The target is a LuxR family transcriptional regulator, or possibly one domain of it, and the starting design is a 68-residue minibinder.

Target sequence: MEKTQDKLLFLLADDHSIIRQGLEIIIKELFLNATVNHANNLTETFSLVSNLNVDVLILDISFPEGNSLSIISEIIKIKPKTKVLIFTAYDEEFYALRYIKAGASGYLNKLSSEEEIKLAINNIIIKGKHISQSIQDKILESFISKKPLNPLEGLSDREMEVAILLVKGYGNLEISYMLNIKQNTISTLKNRIFQKLEINNLPSLIELFNLYGDSE

Starting binder sequence: KKELESLLAALKKVLSQNENKMTQGEVDVIQSIIDKMSKIIDDDDDDDDDYSEDELVEFARLFIFIFW

Structure prediction before any mutation:
């Protein structure tokens, strides 16, 4: 009578099959009778969510088509009972709030241990959410301080990747190699970052990260 | 409209059910959102403050999510 959790439907959306296979093993250890489906792109992910009653969608940020941010709100509109757990290599400090605001139920780093992954999945099932206290505190502080939402949230995921590396002191050539994109593209992104943030130079970018980004 | 009233009802429920588990700061934040949303529903002078209706809805959803 109390084994309804064993009939859960999971959807694993990541373009790396190794990640999906590892998650499936963990899920089957937690929920022996769970059904696990796979998607390797955003189009397939949205199609499967639309046609199935997915209980938990475990979703990466980065796909060949782009980032997953845009489909989260659409998923929640058509399937409000689906819990979305973001599972990604992207740093929680800079990405989690924007995905939680889009409707994700949780955020987990791919570097997490097997035990942490199991805890997150259980929290999503039992509590309906898995978010760190740090993120909860950021949301409260944003309202209390009456500051505009973190201006770094206006950056695209690609712009955020570049901004983080700039703040760490990497030059355009190094960033080009690290992100596997052309230096012309780095220069264009850099100009967009500065324009969106209304700054003119790197020291000002570093200052914004000190004010609104909690990590270096 | 009906969404705003639904969110307000949910916020009031969150507060009443969880007040003993919250810090005073958390209580004050939720009460402030309740007050601001109530003014919008009553069609008072509601938008001259720090937050638009859309921003209040966004915060309301986040706080319901956090504390429910």
């Amino acid at each position: 009578m109390e084994k309804t959790q064993d009939k859960l439907l999971f959807l694993l959306a990541d373009d790396h099959s190794i990640i999906r296979q590892g998650l499936e093993i963990i899920i089957k250890e937690l929920f022996l009778n769970a059904t696990v489906n796979h998607a390797n792109n955003l189009t397939e992910t949205f199609s499967l969510v639309s046609n199935l009653n997915v209980d938990v969608l475990i979703l990466d940020i980065s796909f060949p088509e782009g980032n997953s941010l845009s489909i989260i709100s659409e998923i929640i509109k058509i399937k409000p009972k689906t819990k979305v757990l973001i599972f990604t290599a992207y740093d929680e400090e800079f990405y989690a709030l924007r995905y939680i605001k889009a409707g994700a139920s949780g955020y987990l780093n791919k570097l997490s241990s097997e035990e942490e992954i199991k805890l997150a999945i259980n929290n999503i099932i039992i509590k309906g959410k898995h978010i760190s206290q740090s993120i909860q505190d950021k949301i409260l502080e944003s309202f209390i301080s009456k500051k505009p939402l973190n201006p770094l949230e206006g950056l695209s995921d690609r712009e955020m990747e570049v901004a983080i590396l700039l703040v760490k002191g990497y030059g355009n050539l190094e960033i080009s190699y690290m992100l596997n994109i052309k230096q012309n593209t780095i220069s264009t992104l850099k100009n967009r970052i500065f324009q969106k943030l209304e700054i003119n130079n790197l020291p000002s970018l570093i200052e914004l990260f000190n004010l609104y980004g909690d990590s270096e | 409209k009906k969404e705003l009233e639904s969110l307000l009802a949910a916020l009031k429920k969150v507060l009443s059910q969880n007040e003993n588990k919250m810090t005073q700061g958390e209580v004050d934040v939720i009460q402030s959102i309740i007050d601001k949303m109530s003014k919008i529903i009553d069609d008072d002078d509601d938008d001259d403050d720090d937050y638009s209706e859309d921003e209040l809805v966004e915060f309301a959803r986040l706080f319901i999510f956090i504390f429910w």

The effect of every mutation here is inferred from computer predictions, and neither the structures nor the outcomes have been measured.

The binder leans on the target with its second and third helices. Its V29, S32, I33, Y51, F59 and F63 gather around the target's F143, on a helix that also presents I139, L140 and I144. Farther along, binder F65 lies against target I100, S105, K129 and I131. Two salt bridges join binder D50 to target K146 and binder E58 to target K101. Each candidate is compared with the parent sequence, the best design so far, and every mutation is in the binder.

Is F63→Y/F65→W predicted to make this a weaker binder? Yes, weaker. In the parent sequence, these third-helix phenylalanines cover two largely nonpolar patches, F63 at target I139, L140 and F143, and F65 around target I100 and I131. The candidate has no reliable placement on the target. An added hydroxyl may be costly to bury, or the larger indole may not fit, but the two effects cannot be separated.

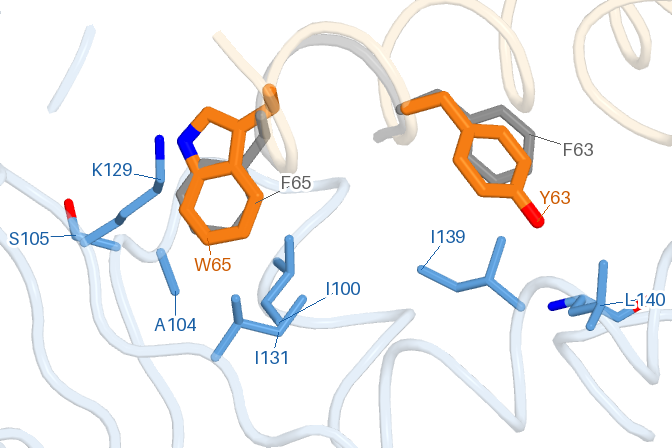
F63→Y/F65→W near target I100, I131, I139 and L140, with old side chains in gray, new ones in orange and target residues in blue. Throughout, dashed lines are the polar contacts of just the one model drawn; the discussion ignores those that don't recur across predictions.

Is binding lost in the prediction with L56→T/F65→L? Yes, it declines. On the third helix, L56 only grazes target F143, and threonine makes no lasting contact. L65 keeps the backbone hydrogen bond to target K129 and still meets I131, but no longer reaches I100 or S105, suggesting that leucine underfills the site. Binder E26 and D50 also lose their contacts, including the salt bridge to target K146.

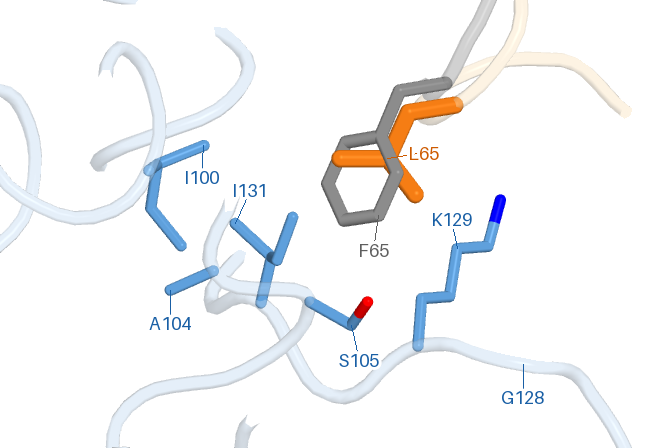
F65→L beside target I100, S105, K129 and I131.

What happens to predicted affinity when V29→F is introduced? It falls. Valine sits on the second helix, tucked against target L140, F143 and I144, and with phenylalanine there the binding position becomes uncertain. Both side chains are hydrophobic, so the likely problem is too little room for a ring.

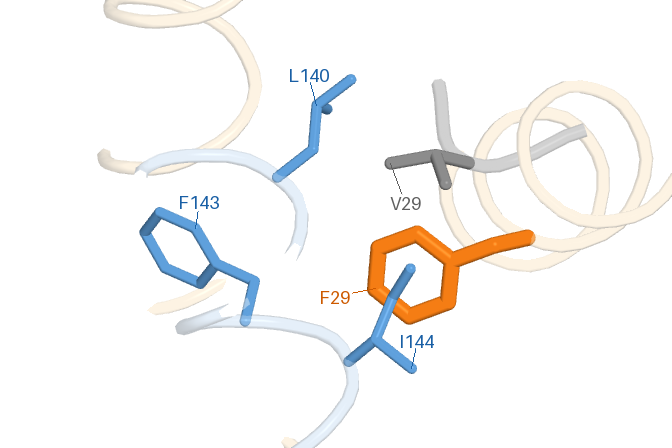
V29→F beside target L140, F143 and I144.

Does I33→D make the modelled association less stable? Yes, much less. I33, one turn along the same helix, rests on target F143, whereas the aspartate version finds no convincing fit. A carboxylate is expensive to strip of water, and a phenyl ring offers no hydrogen bond or opposite charge in return, which probably explains the drop.

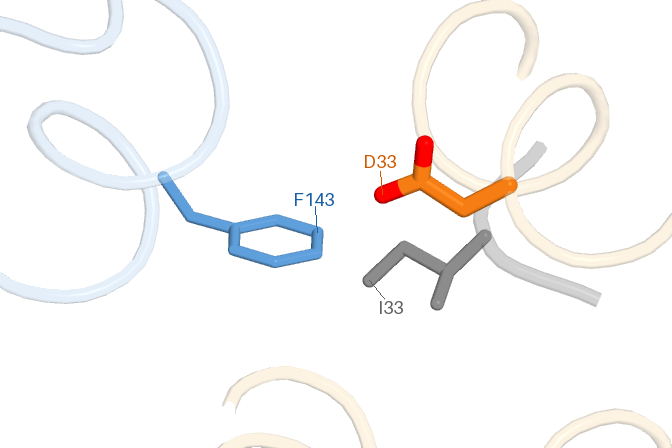
I33→D next to target F143.

Is V29→T/Y51→R expected to weaken the binder? Yes, it comes out weaker. Threonine is valine's size but more polar, and it keeps target L140 and F143 while losing I144. In the binder's loop, R51 preserves tyrosine's contacts with target F143 and K146 and adds a hydrogen bond to the backbone of S142. However, binder D50 loses its salt bridge to K146, perhaps because a new positive charge next door disturbs the pair. Either mutation could be responsible.

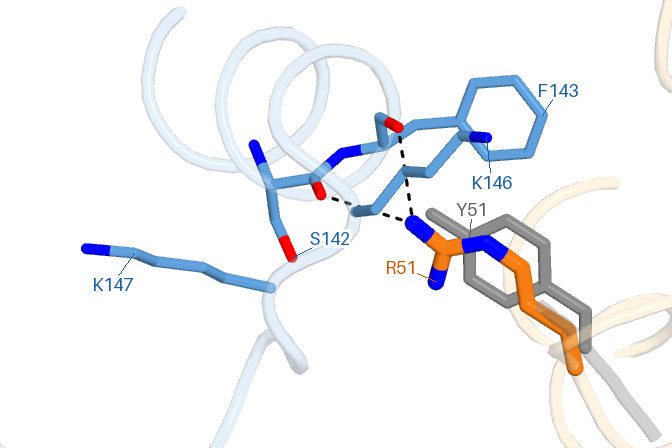
Y51→R among target S142, F143, K146 and K147.

Is computed binding lost with E26→A/F59→L? Yes, it declines sharply. In the parent sequence, E26 on the second helix touches target L140, and F59 on the third lies against target S142 and F143. The candidate cannot be placed with confidence. Removing an aromatic neighbour of F143 is a plausible cause, although alanine also takes away most of the side chain that met L140.

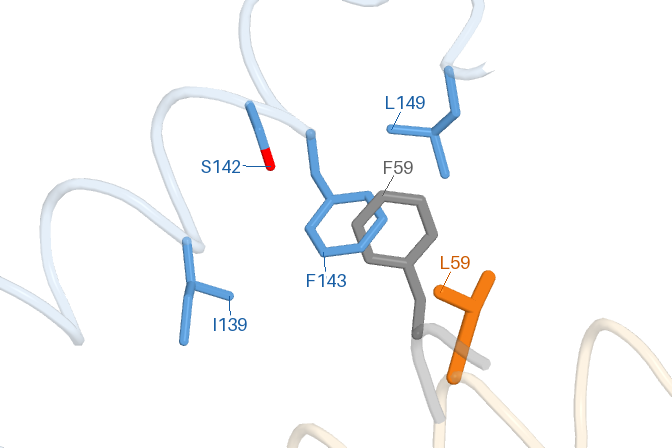
F59→L near target I139, S142, F143 and L149.

What happens to modelled affinity with I33→L? It rises, and this candidate becomes the parent sequence. Leucine rests on target F143 just as isoleucine does. Elsewhere, binder Y51 gains a hydrogen bond to the backbone of target K146, and binder E26 leaves L140. The contacts do not fully explain the gain, but leucine branches farther from the backbone and generally suits a helix better, so it may settle more comfortably against the ring.

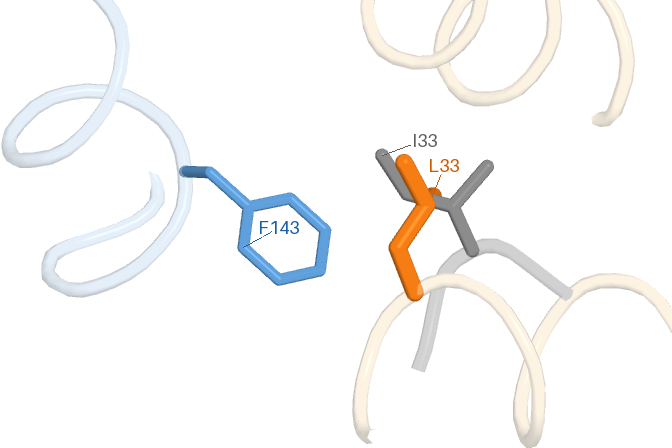
I33→L next to target F143.

Does Y51→W make the predicted association less stable? No, stability is about the same, and the parent sequence stays. Tryptophan keeps the loop's packing against target F143 and K146 but gives up tyrosine's hydrogen bonds to their backbones. This suggests that those bonds are dispensable when an aromatic ring remains.

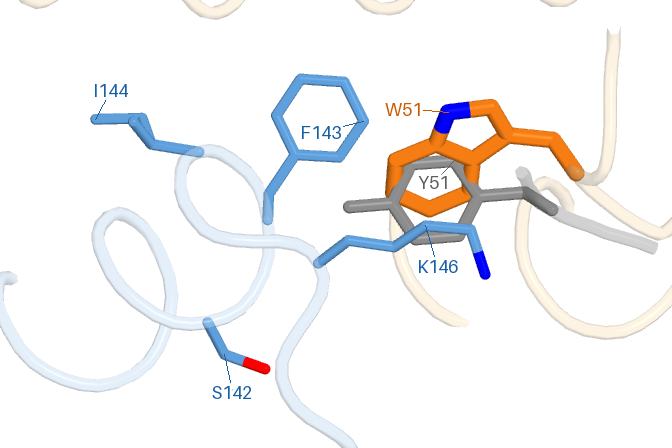
Y51→W among target S142, F143, I144 and K146.

Does E58→K/I66→L give a weaker binder in the model? Yes, weaker. Both positions are on the third helix. E58 touches target L149 and pairs with K101, and lysine turns that attraction into two positive charges close together. L66 still meets target Q136 and I139 but lacks the backbone hydrogen bond to K129. Binder E26 and F67 pick up contacts with Q136, evidently without compensating. Charge reversal is the likelier culprit, though it is not tested alone.

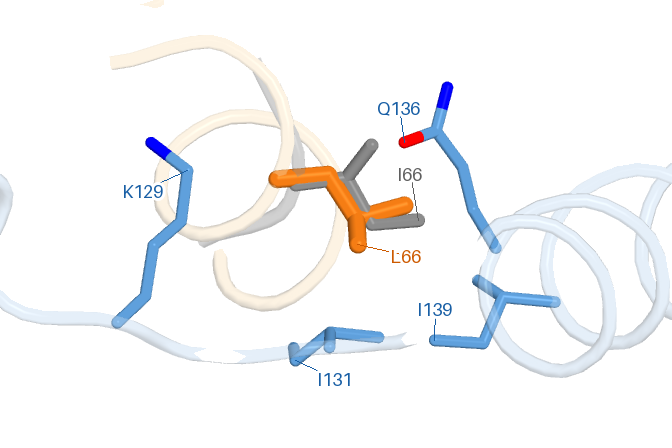
I66→L beside target K129, I131, Q136 and I139.

Is predicted binding lost with V29→M/F63→V? Yes, it declines steeply. V29 in the parent sequence adjoins target F143 and I144, while F63 spans target I139, L140 and F143. No dependable arrangement emerges for the candidate. Methionine may crowd the first site and valine may leave a gap at the second, so keeping both residues hydrophobic is not enough.

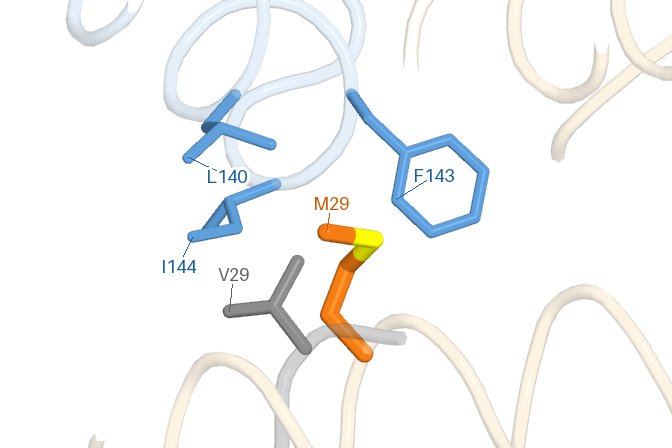
V29→M beside target L140, F143 and I144.

What happens to expected affinity when L56→E/F59→L is introduced? It falls a long way. L56 merely brushes target F143, but F59 now contacts S142, F143 and L149, and the mutated binder has no clear position on the target. Both candidates carrying F59→L fare badly, which points to a need for the ring. That remains an inference, since each has a second mutation, here a charge placed near F143.

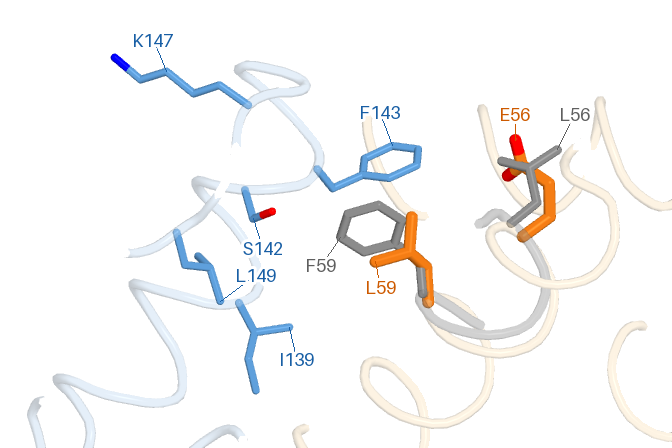
L56→E/F59→L near target I139, S142, F143 and L149.

Does S32→P/I66→D make the computed association less stable? Yes, far less. S32 has only a glancing contact with target F143, but it sits within the second helix, where proline would interrupt backbone hydrogen bonding. I66 lies against target Q136 and I139, where aspartate would put a charge in place of nonpolar packing. The model cannot settle on a complex, and either change could account for that.

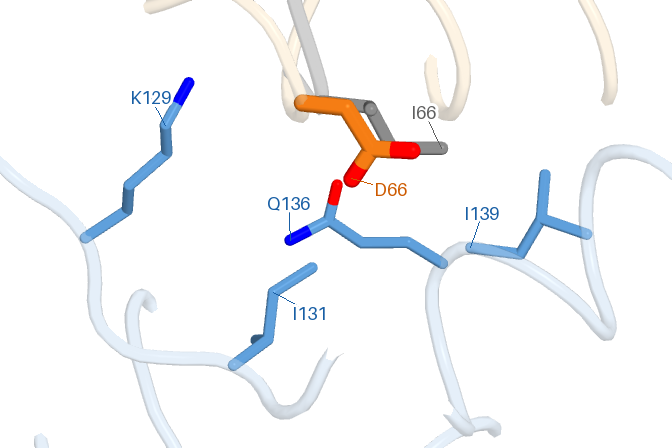
I66→D near target K129, I131, Q136 and I139, with the candidate laid onto the parent sequence's pose.

Is F65→Y/F67→W predicted to make a weaker binder? Yes, weaker. Y65 retains phenylalanine's contacts with target I100, S105, K129 and I131 and adds a hydrogen bond to the backbone of S105. W67, near the end of the third helix, touches target L140 as F67 does. The contacts leave the decline unexplained, and they show that an extra hydrogen bond need not improve a design.

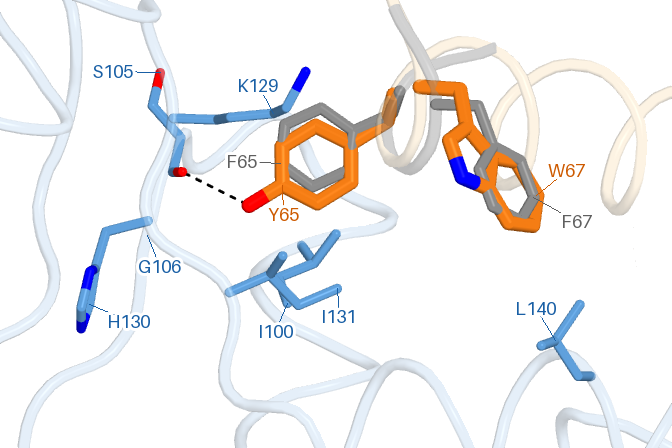
F65→Y/F67→W among target I100, S105, K129, I131 and L140.

Is modelled binding lost with F63→L? Yes, it declines. Phenylalanine presses against target I139, L140 and F143, whereas leucine only skims the first two and misses the third. Binder Y51 also loses its hydrogen bond to the backbone of target K146. As a single mutation, this is the clearest sign that position 63 needs the reach and flat face of its ring.

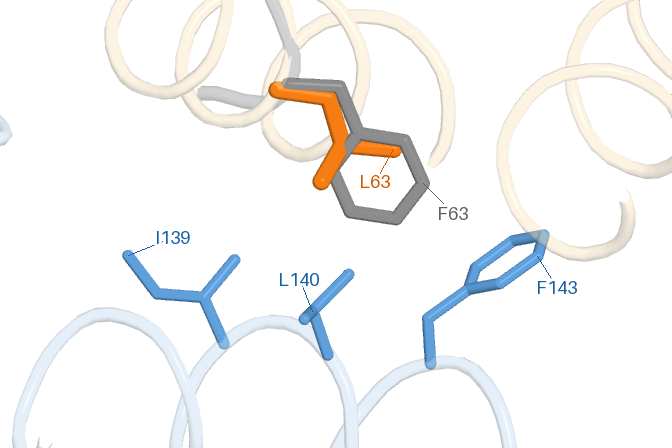
F63→L facing target I139, L140 and F143.

What happens to computed affinity with L62→W? It holds steady, so the parent sequence is kept. From the third helix, leucine contacts target K101 and I139. Tryptophan keeps I139 and trades K101 for L97, I100 and L149. Meanwhile, binder E58 stops packing against K101 and binder F65 leaves S105. There seems to be room for a large ring, with the gains offset by losses among its neighbours.

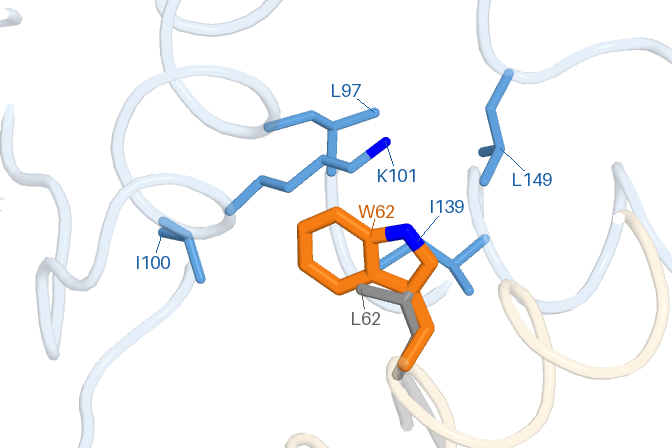
L62→W among target L97, I100, K101, I139 and L149.

Does V29→A/W68→Q make the association less stable in the prediction? No, it becomes more stable, and both mutations pass into the parent sequence. Valine contacts target F143 and I144, while alanine touches just I144. At the binder's tail, W68 only grazes target K129, whereas Q68 forms a backbone hydrogen bond to it as binder I66 loses its own. Binder Y51 also shifts a hydrogen bond from the backbone of target K146 to that of S142. A small residue at 29 may let the helices sit more snugly, consistent with the poorer candidates carrying larger ones, but the tail could equally supply the gain.

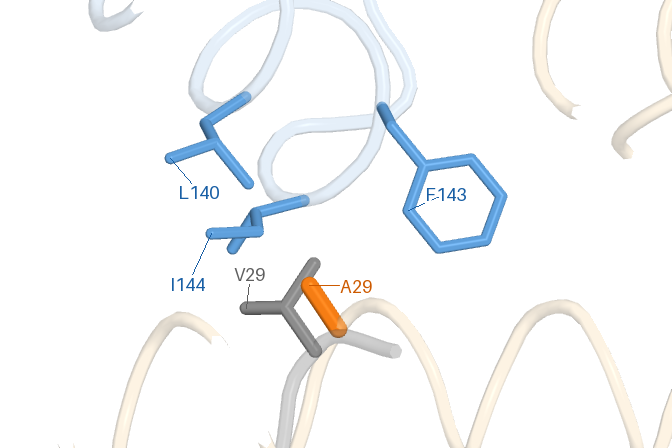
V29→A beside target L140, F143 and I144.

Is G25→K/Y51→F expected to make a weaker binder? No, a stronger one, and both mutations are kept. Glycine on the second helix makes no lasting contact, but lysine lays its hydrocarbon stem against target L140 and I144 and forms a salt bridge with E141. It also favors a helix more than glycine does. F51 keeps the packing against target F143 and K146 without tyrosine's hydrogen bonds. Binder I66 regains its bond to K129, while binder E55 comes close to the similarly charged target E153. The lysine offers the readiest explanation, although its share is not isolated.

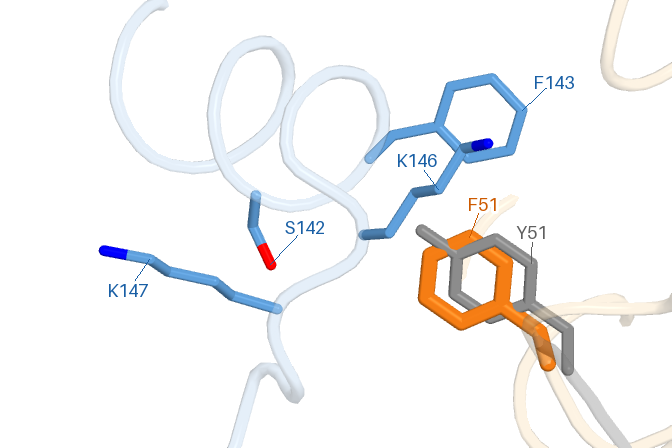
Y51→F among target S142, F143, K146 and K147.

This candidate is the best overall. It carries G25→K/V29→A/I33→L/Y51→F/W68→Q, has a confidently modelled interface, and is predicted to bind far better than the starting design.

Final binder sequence: KKELESLLAALKKVLSQNENKMTQKEVDAIQSLIDKMSKIIDDDDDDDDDFSEDELVEFARLFIFIFQ

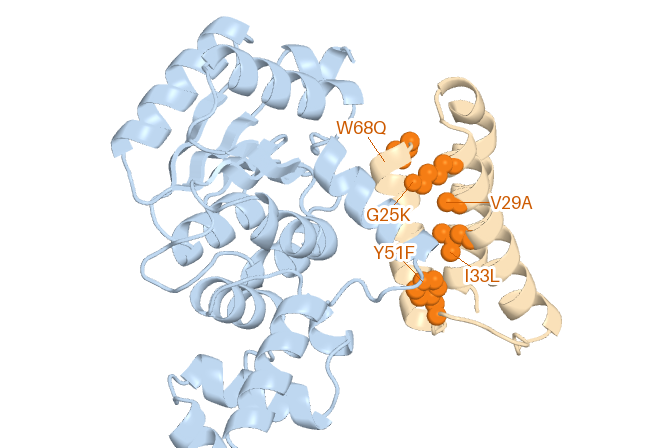
The whole final complex, with the target in pale blue, the binder in pale orange and the side chains that differ from the start as orange spheres.

Against this target, the predictions favor a closely fitted nonpolar cluster around F143 and its neighbours I139, L140 and I144. On the binder, that means phenylalanine at 63 and probably 59, leucine at 33, a small residue such as alanine at 29, and an aromatic ring at 51, which needs no hydroxyl. A second patch, around target I100 and I131, appears best served by binder F65, with I66 packing nearby and backbone hydrogen bonds from the binder's end to target K129. Position 62 accepts either leucine or tryptophan.

Around the rim, the favored design pairs opposite charges: binder K25 with target E141, D50 with K146, and E58 with K101. The predictions argue against bulk at binder position 29, a charge at 33 and a smaller side chain at 63. More tentatively, because these changes come in pairs, they discourage shrinking 59 or 65, aspartate at 66, proline within the second helix and a positive charge facing target K101.